Substitutions in a nanobody directed at a peptidase M23 domain-containing protein

The target was a peptidase M23 domain-containing protein, with this sequence: MNKPILMRFPLIGEWNTPNTPGSRIPSHGTNALGTRYAYDFLQLNWKKRGHPCYRSHVLSYLLFGVALSSCYCYGLPVYAPCDGRVVYVMDGCRERKRAWFFSDALMAFKNSRRRQNQEICEISGNAVIIQYTDTIYAAFCHLQPNSIAVAVGQYVKAGDFIGSIGHSGNSMFPHLHFQLMDSADFLHANGLPCAFAQYEVLENGQWHTVYGGIPTAQQRIRYAPVDEYV

The starting nanobody, numbered sequentially rather than by an antibody scheme, was: EVQLVESGGGVVQPGGSLRLSCAASGFTLSKWIMFWYRQAAGIERELIASILTTGRTGYVDSVKGRFTISRDNSENTMYLQMNSLRAEDTGLYYCAALEHNYRTNRAPRKYWGQGTLVTVSS

Computed backbone of the complex, before any changes:
Amino acid sequence: MNKPILMRFPLIGEWNTPNTPGSRIPSHGTNALGTRYAYDFLQLNWKKRGHPCYRSHVLSYLLFGVALSSCYCYGLPVYAPCDGRVVYVMDGCRERKRAWFFSDALMAFKNSRRRQNQEICEISGNAVIIQYTDTIYAAFCHLQPNSIAVAVGQYVKAGDFIGSIGHSGNSMFPHLHFQLMDSADFLHANGLPCAFAQYEVLENGQWHTVYGGIPTAQQRIRYAPVDEYV
Amino acid sequence: EVQLVESGGGVVQPGGSLRLSCAASGFTLSKWIMFWYRQAAGIERELIASILTTGRTGYVDSVKGRFTISRDNSENTMYLQMNSLRAEDTGLYYCAALEHNYRTNRAPRKYWGQGTLVTVSS
């Protein structure tokens, strides 16, 4: 594997990466749309059996779905992983009001059968793309409607607020989809390998700092910037 | 209590200028992310400009080069200087503020002003 490009961790607090290049490549089962090395981030209740990503019982989810506000990571902030220029913003995509297994499974099935000629809203949802270099772009997907705080042409620094985690587009639960790719055009982009400059992993009851690491799906991780005021 | 009060709206001819103000109380304006939104008749409210806690600014293409967002921390006030106004700039202009504490990692809370009307017409 080529040496991964280092990025600042784009989230604060404790996270899990259910889809990650640290567990398999391609991390999402396909190379399409620049996703070869993409990450999904969400939060789990690590103390509860099954490590759910929402507060209600699983039976209630299957029968009625759950409100997005009951999902631990919904609405949480997303931060720029690098200095760069914003080259793409989509903030016109609607968001389902609930995370419901049957409606979300139907949406995922419909979207997978219509990959060609699909609107970006149906796949990425609300999204931001930051150009890091001439050949490296960072993309954030499934953002909450009306949460994006940046505009095309704007320069950002690592750690700047971008928007909030949502459930727009092709998403089963509120989560952040994050990827590096070699083009701002999802349809023609190749995924690029990404590692995070610094974060912590919980091992044997203690947090250990990782430098230049790739989280795995089994890891409980966290990030808190030191001496940073915003 | 957090309050945002817009002022400076009015009627202006095409090519003219206006300066909108957003007076903030209940928080320190420079520690929050601040926005200007615009709502034309029959259209959803749209982000047109932002200023981050770092002072970095952002604009949508339709206003870039004509509008300038700024803040005066001593007056706890944000401004939008609007130059070269066009008929399509007519609408209700809102300021908004985003409460965010990076130490707590909580979902940000957004606050809105009541809006000030800008009309660009002959």

All structures and binding effects described here were predicted by computation, and none was measured.

1. The first design had arginine in place of Asn105 and glutamate in place of Pro108, both in CDR3. Asn105 had hydrogen-bonded to the backbone of target Ile12, and Pro108 had rested on target Phe161. Placed in the starting parent, the pair shifted predicted binding very unfavorably. No reliable complex emerged, perhaps because glutamate put a charge against a nonpolar ring, though either substitution could have been responsible.

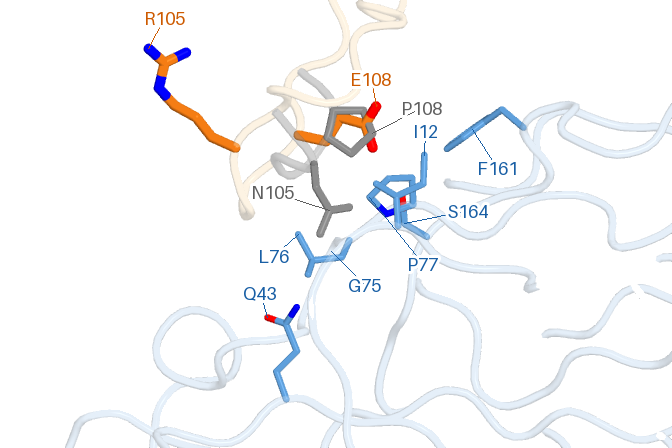
Arg105 and Glu108 overlaid on the parent's pose near target Ile12 and Phe161, with old side chains gray, new ones orange and target residues blue. Dashes in these pictures mark polar contacts in a single prediction; a bond that most other predictions lack is treated as absent in the text.

2. Glutamate in place of Thr57, in CDR2, accompanied proline in place of Tyr102, in CDR3. Thr57 had grazed target Gln154, while Tyr102 had lain against target Ile12, Tyr79 and Val230. Predicted affinity seemed higher, and this design became the parent. Glu57 made no lasting contact, whereas Pro102 met target Tyr229 and may also have stiffened the loop.

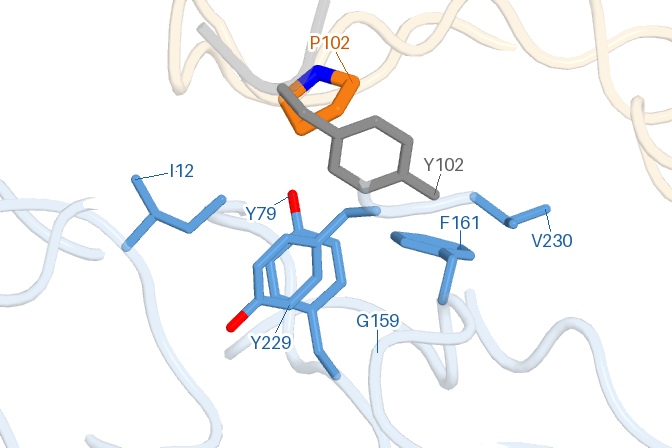
Proline in place of Tyr102, with target Ile12, Tyr79, Tyr229 and Val230.

3. This design had tyrosine in place of His100 and isoleucine in place of Arg106. His100 had touched target Pro77, Tyr79 and Phe161 and hydrogen-bonded to Tyr79; Arg106 had brushed target Leu76 and Pro77. The prediction placed it below the parent. Ile106 kept those light contacts, but Tyr100 lost Pro77 and the hydrogen bond, and binder Pro102 left target Tyr229. The larger ring probably fitted less well.

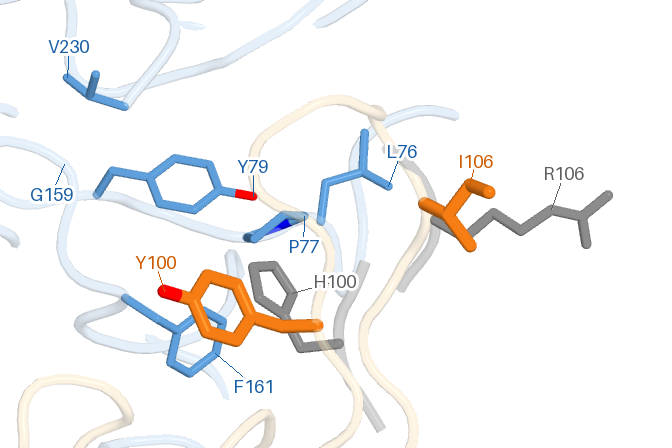
The Tyr100 and Ile106 substitutions beside target Leu76, Pro77, Tyr79 and Phe161.

4. Threonine in place of Glu57, which had no stable partner, restored the starting residue. Modelled binding shifted favorably, and the design became the parent. Thr57 made no lasting contact either, so contacts did not explain the gain. Only Pro102 now differed from the start, which isolated it as beneficial.

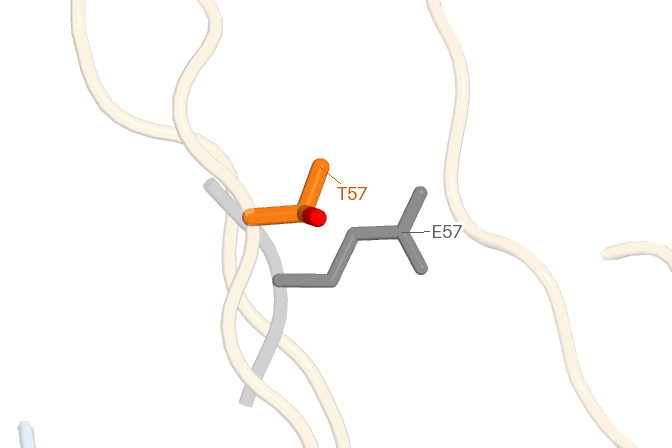
Threonine in place of Glu57, with no target residue near enough to draw.

5. Tryptophan went in place of Leu98, a CDR3 residue that had leaned on target Phe161. This appeared to leave predicted affinity far lower. No dependable binding arrangement was found, suggesting that the bulky indole could not fit where leucine had.

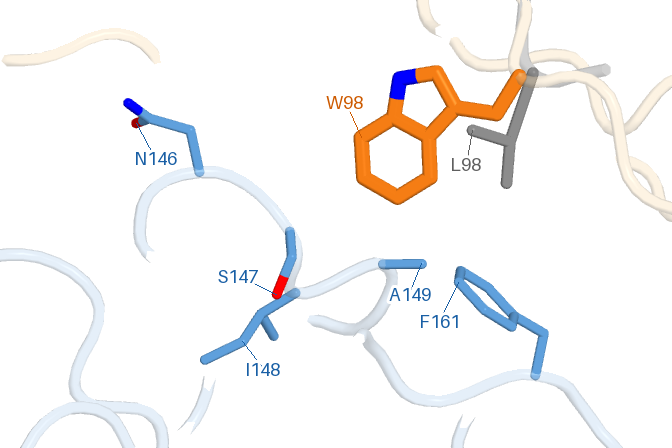
Tryptophan in place of Leu98, near target Ser147, Ala149 and Phe161.

6. Aspartate in place of Asn101 came with proline in place of Ala107. Asn101 had no regular partner, and Ala107 had touched target Gly75. The computation ranked this design above the parent, and both substitutions were carried forward. Asp101 remained unengaged, while Pro107 reached target Leu76 as well as Gly75. Broader packing and a stiffer loop were plausible causes, although neither substitution was tested alone.

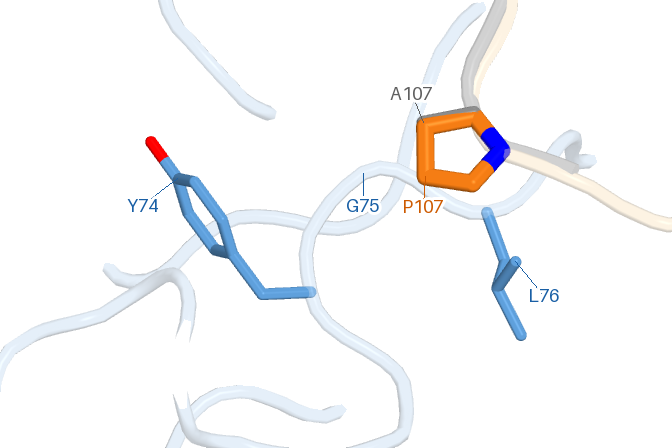
Proline in place of Ala107, beside target Tyr74, Gly75 and Leu76.

7. Leucine stood in place of Thr53, a CDR2 residue that had skimmed target Val230. In the parent, it shifted predicted binding unfavorably. Leu53 found no steady partner, although binder Pro102 gained contact with target Tyr79. The larger nonpolar side chain may have had nowhere to bury itself.

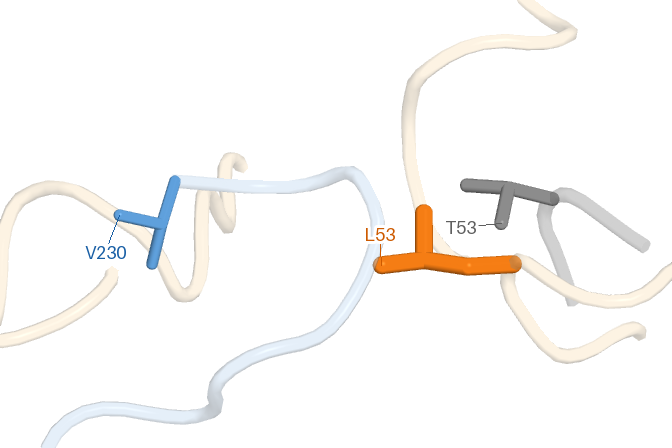
Leucine in place of Thr53, near target Val230.

8. This design had phenylalanine in place of His100 and threonine in place of Pro107. His100 had engaged target Pro77, Tyr79 and Phe161, and Pro107 had covered target Gly75 and Leu76. Computed affinity came out much lower. Phe100, whose ring lacks polar atoms, lost the hydrogen bond to Tyr79 as well as contact with Pro77. Thr107 bonded to the backbone of target Tyr74 but gave up Leu76. The losses probably outweighed that new bond.

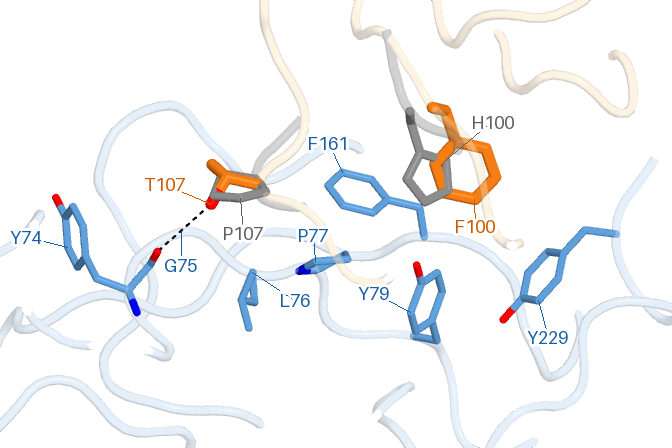
The Phe100 and Thr107 substitutions with target Tyr74, Gly75, Tyr79 and Phe161.

9. Isoleucine in place of Thr53 was paired with tyrosine in place of Pro102. Thr53 had lightly touched target Val230, and Pro102 had sat against target Tyr229. The prediction put the pair far below the parent. Ile53 had no lasting contact, Tyr102 met target Tyr79 instead of Tyr229, and binder Lys64 approached the like-charged target Arg85. Losing the proline probably contributed, given its earlier benefit.

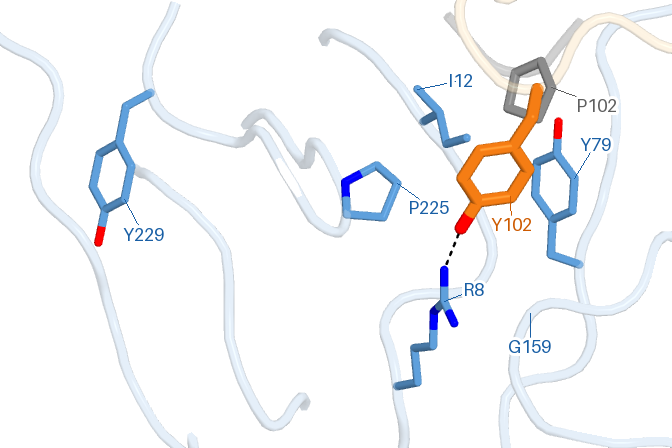
Tyrosine in place of Pro102, among target Ile12, Tyr79 and Tyr229.

10. Aspartate went in place of Arg106, which had only brushed target Leu76 and Pro77. The charge reversal moved modelled binding in an unfavorable direction. Asp106 made the same faint contacts, so they offered no explanation.

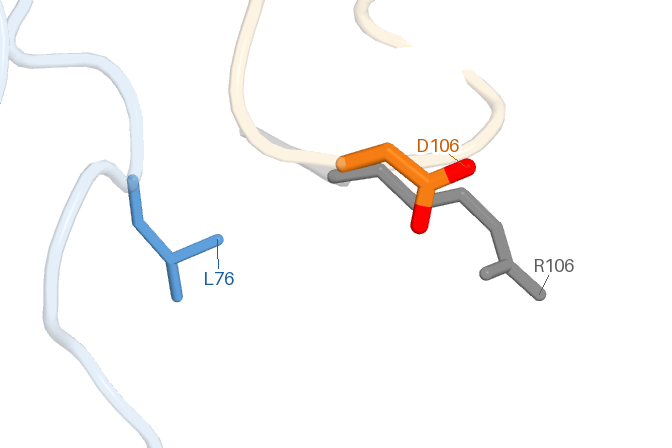
Aspartate in place of Arg106, beside target Leu76.

11. Glutamate was put in place of Arg56, a CDR2 residue that had lain along target Lys157 and formed a salt bridge with target Asp160. It seemed to leave expected affinity far lower. Glu56 instead touched target Tyr155 and made a backbone hydrogen bond with target Gln154. Binder Ser50, Leu52 and Arg103 gained contacts, while His100 lost target Pro77. The rearrangement apparently could not repay the loss of a positive charge opposite Asp160.

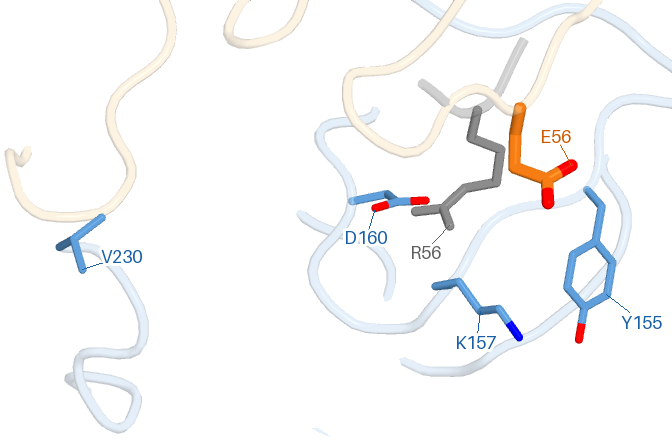
Glutamate in place of Arg56, with target Tyr155, Lys157 and Asp160.

12. This design had glutamate in place of Thr54 and lysine in place of Arg56. Thr54 had packed against target Val230, and Arg56 had engaged target Lys157 and Asp160. It ranked far below the parent in predicted binding. Lys56 preserved both interactions, but Glu54 lost Val230 and lay near Asp160, and binder His100 lost target Pro77. Repulsion between the carboxylates was a likely cause, though a cost from lysine was not excluded.

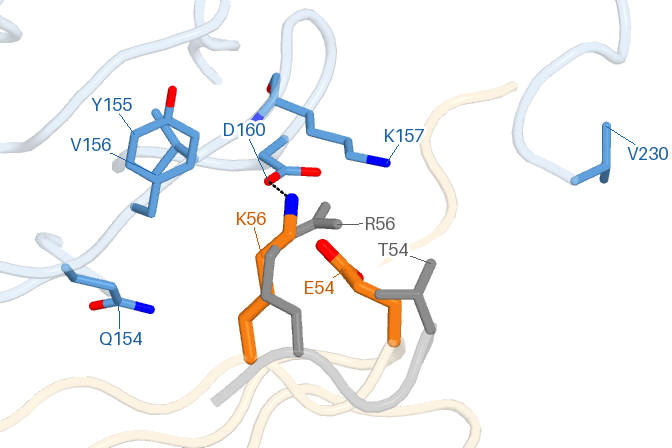
The Glu54 and Lys56 substitutions near target Lys157, Asp160 and Val230.

13. Lysine in place of Leu52 accompanied tyrosine in place of Leu98. The leucines had touched target Asp160 and Phe161, respectively. Together the substitutions shifted computed binding unfavorably. Both contacts survived, though Lys52 formed no salt bridge. Tyr98 added packing with target Ser147 and Ala149 and a hydrogen bond to the Ser147 backbone, and binder Ser50 bonded to target Gln154. These gains did not explain the decline, which may have reflected the cost of burying polar groups.

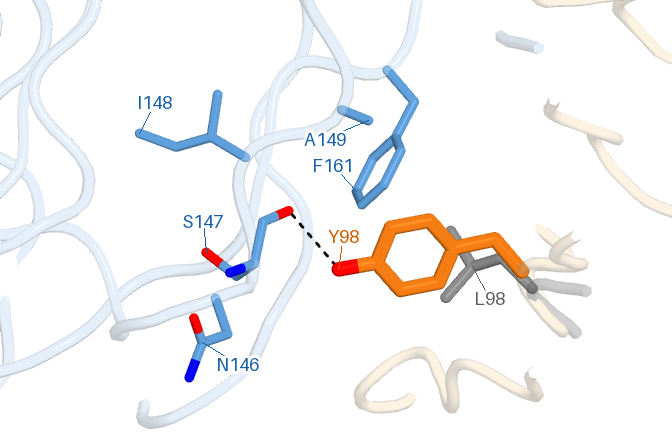
Tyrosine in place of Leu98, beside target Ser147, Ala149 and Phe161.

14. Proline went in place of Ser50, in CDR2, and lysine in place of Arg103, in CDR3. Ser50 had grazed target Ala149 and Gln154; Arg103 had rested on target Val226 and formed a salt bridge with target Asp227. Predicted affinity appeared much lower. The complex could not be modelled reliably. Since lysine retained the charge, backbone distortion by proline was the likelier, though unproven, cause.

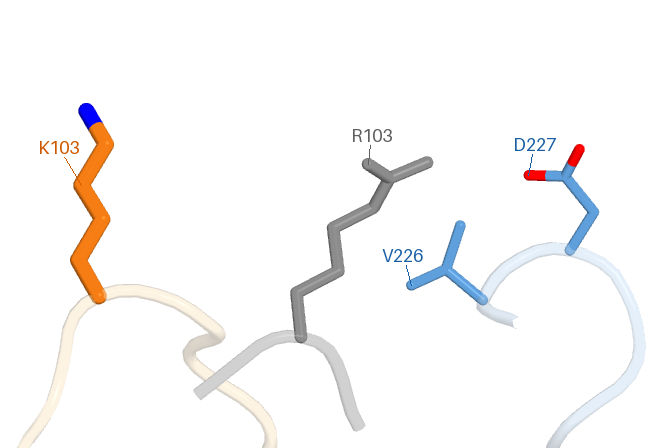
Lysine in place of Arg103, overlaid on the parent's pose near target Val226 and Asp227.

15. Leucine in place of Ser50 was combined with phenylalanine in place of His100. Ser50 had skimmed target Ala149 and Gln154, and His100 had bonded to target Tyr79 while touching Pro77 and Phe161. The computation placed this design far beneath the parent. No convincing complex formed. Crowding at position 50 may have compounded the loss of histidine's hydrogen bond.

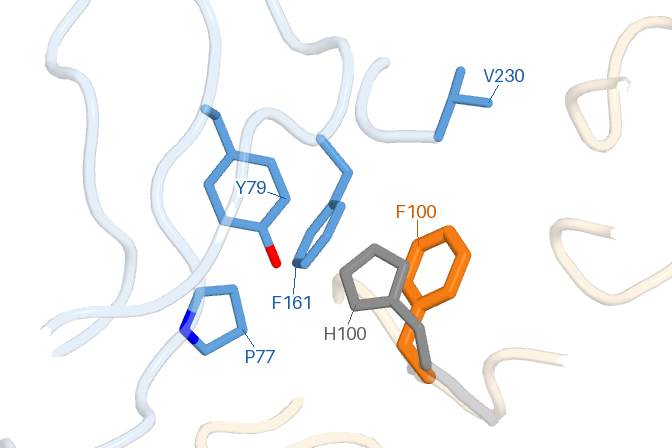
Phenylalanine in place of His100, overlaid on the parent's pose with target Pro77, Tyr79 and Phe161.

16. This design had tyrosine in place of Ser50 and alanine in place of Gly58. Both CDR2 residues had lightly touched target Gln154, and Ser50 also target Ala149. The pair shifted predicted binding sharply for the worse. The nanobody's placement became uncertain, possibly because there was little room for larger side chains here.

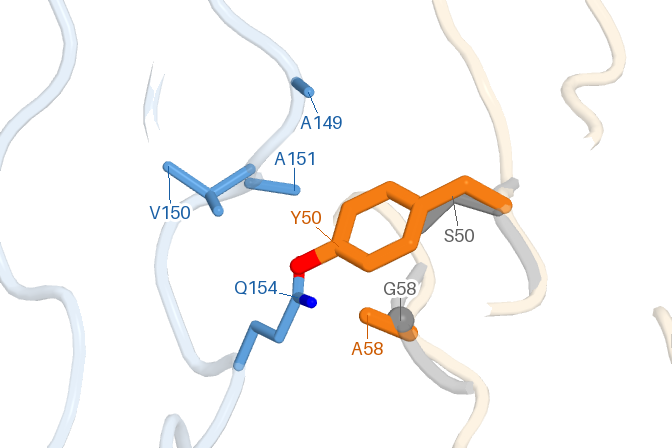
The Tyr50 and Ala58 substitutions overlaid on the parent's pose near target Ala149 and Gln154.

17. Valine in place of Ile33, in CDR1, came with tyrosine in place of Pro102. The old residues had contacted target Phe161 and Tyr229, respectively. Modelled affinity seemed far lower. No trustworthy arrangement emerged, but the shorter valine may have loosened packing on Phe161, adding to the cost of removing proline.

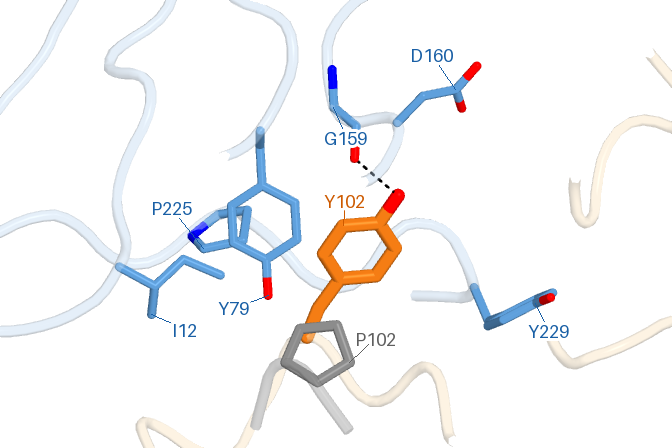
Tyrosine in place of Pro102, overlaid on the parent's pose near target Ile12, Tyr79 and Tyr229.

Design 6 was the best overall, with predicted binding far better than that of the start. It carried aspartate in place of Asn101 and prolines in place of Tyr102 and Ala107, and its interface was modelled with moderate confidence.

Its sequence was: EVQLVESGGGVVQPGGSLRLSCAASGFTLSKWIMFWYRQAAGIERELIASILTTGRTGYVDSVKGRFTISRDNSENTMYLQMNSLRAEDTGLYYCAALEHDPRTNRPPRKYWGQGTLVTVSS

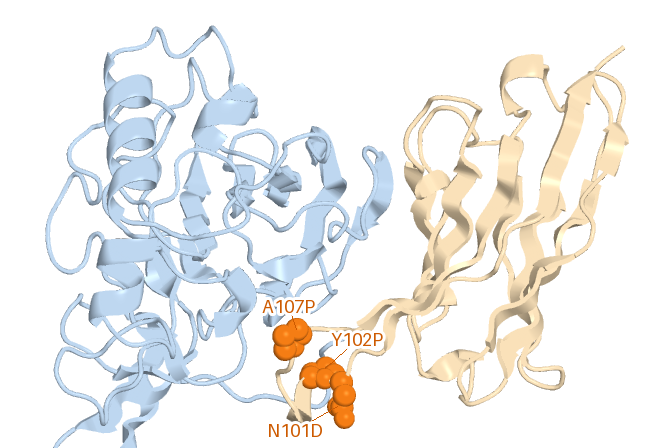
The whole final complex, with the target pale blue, the binder pale orange and the substituted Asp101, Pro102 and Pro107 side chains as orange spheres.

The predictions favored a binder that surrounded target Phe161 with Ile33, Leu98, His100 and Pro108, the histidine also hydrogen-bonding to target Tyr79. Positive side chains at binder positions 56 and 103 paired with target Asp160 and Asp227. Binder Phe35 and Leu47 covered target Ala149, while Asn105 and Lys110 bonded to the target's backbone. Proline was favored at binder position 102, against target Tyr229, and possibly at 107, against target Gly75 and Leu76.

Among single substitutions in the binder, the predictions disfavored acidic residues at 56, 57 and 106, tryptophan at 98 and leucine at 53. Paired substitutions suggested, less firmly, keeping the small Ser50 and avoiding an acid at 54, tyrosine at 98, and phenylalanine or tyrosine at 100.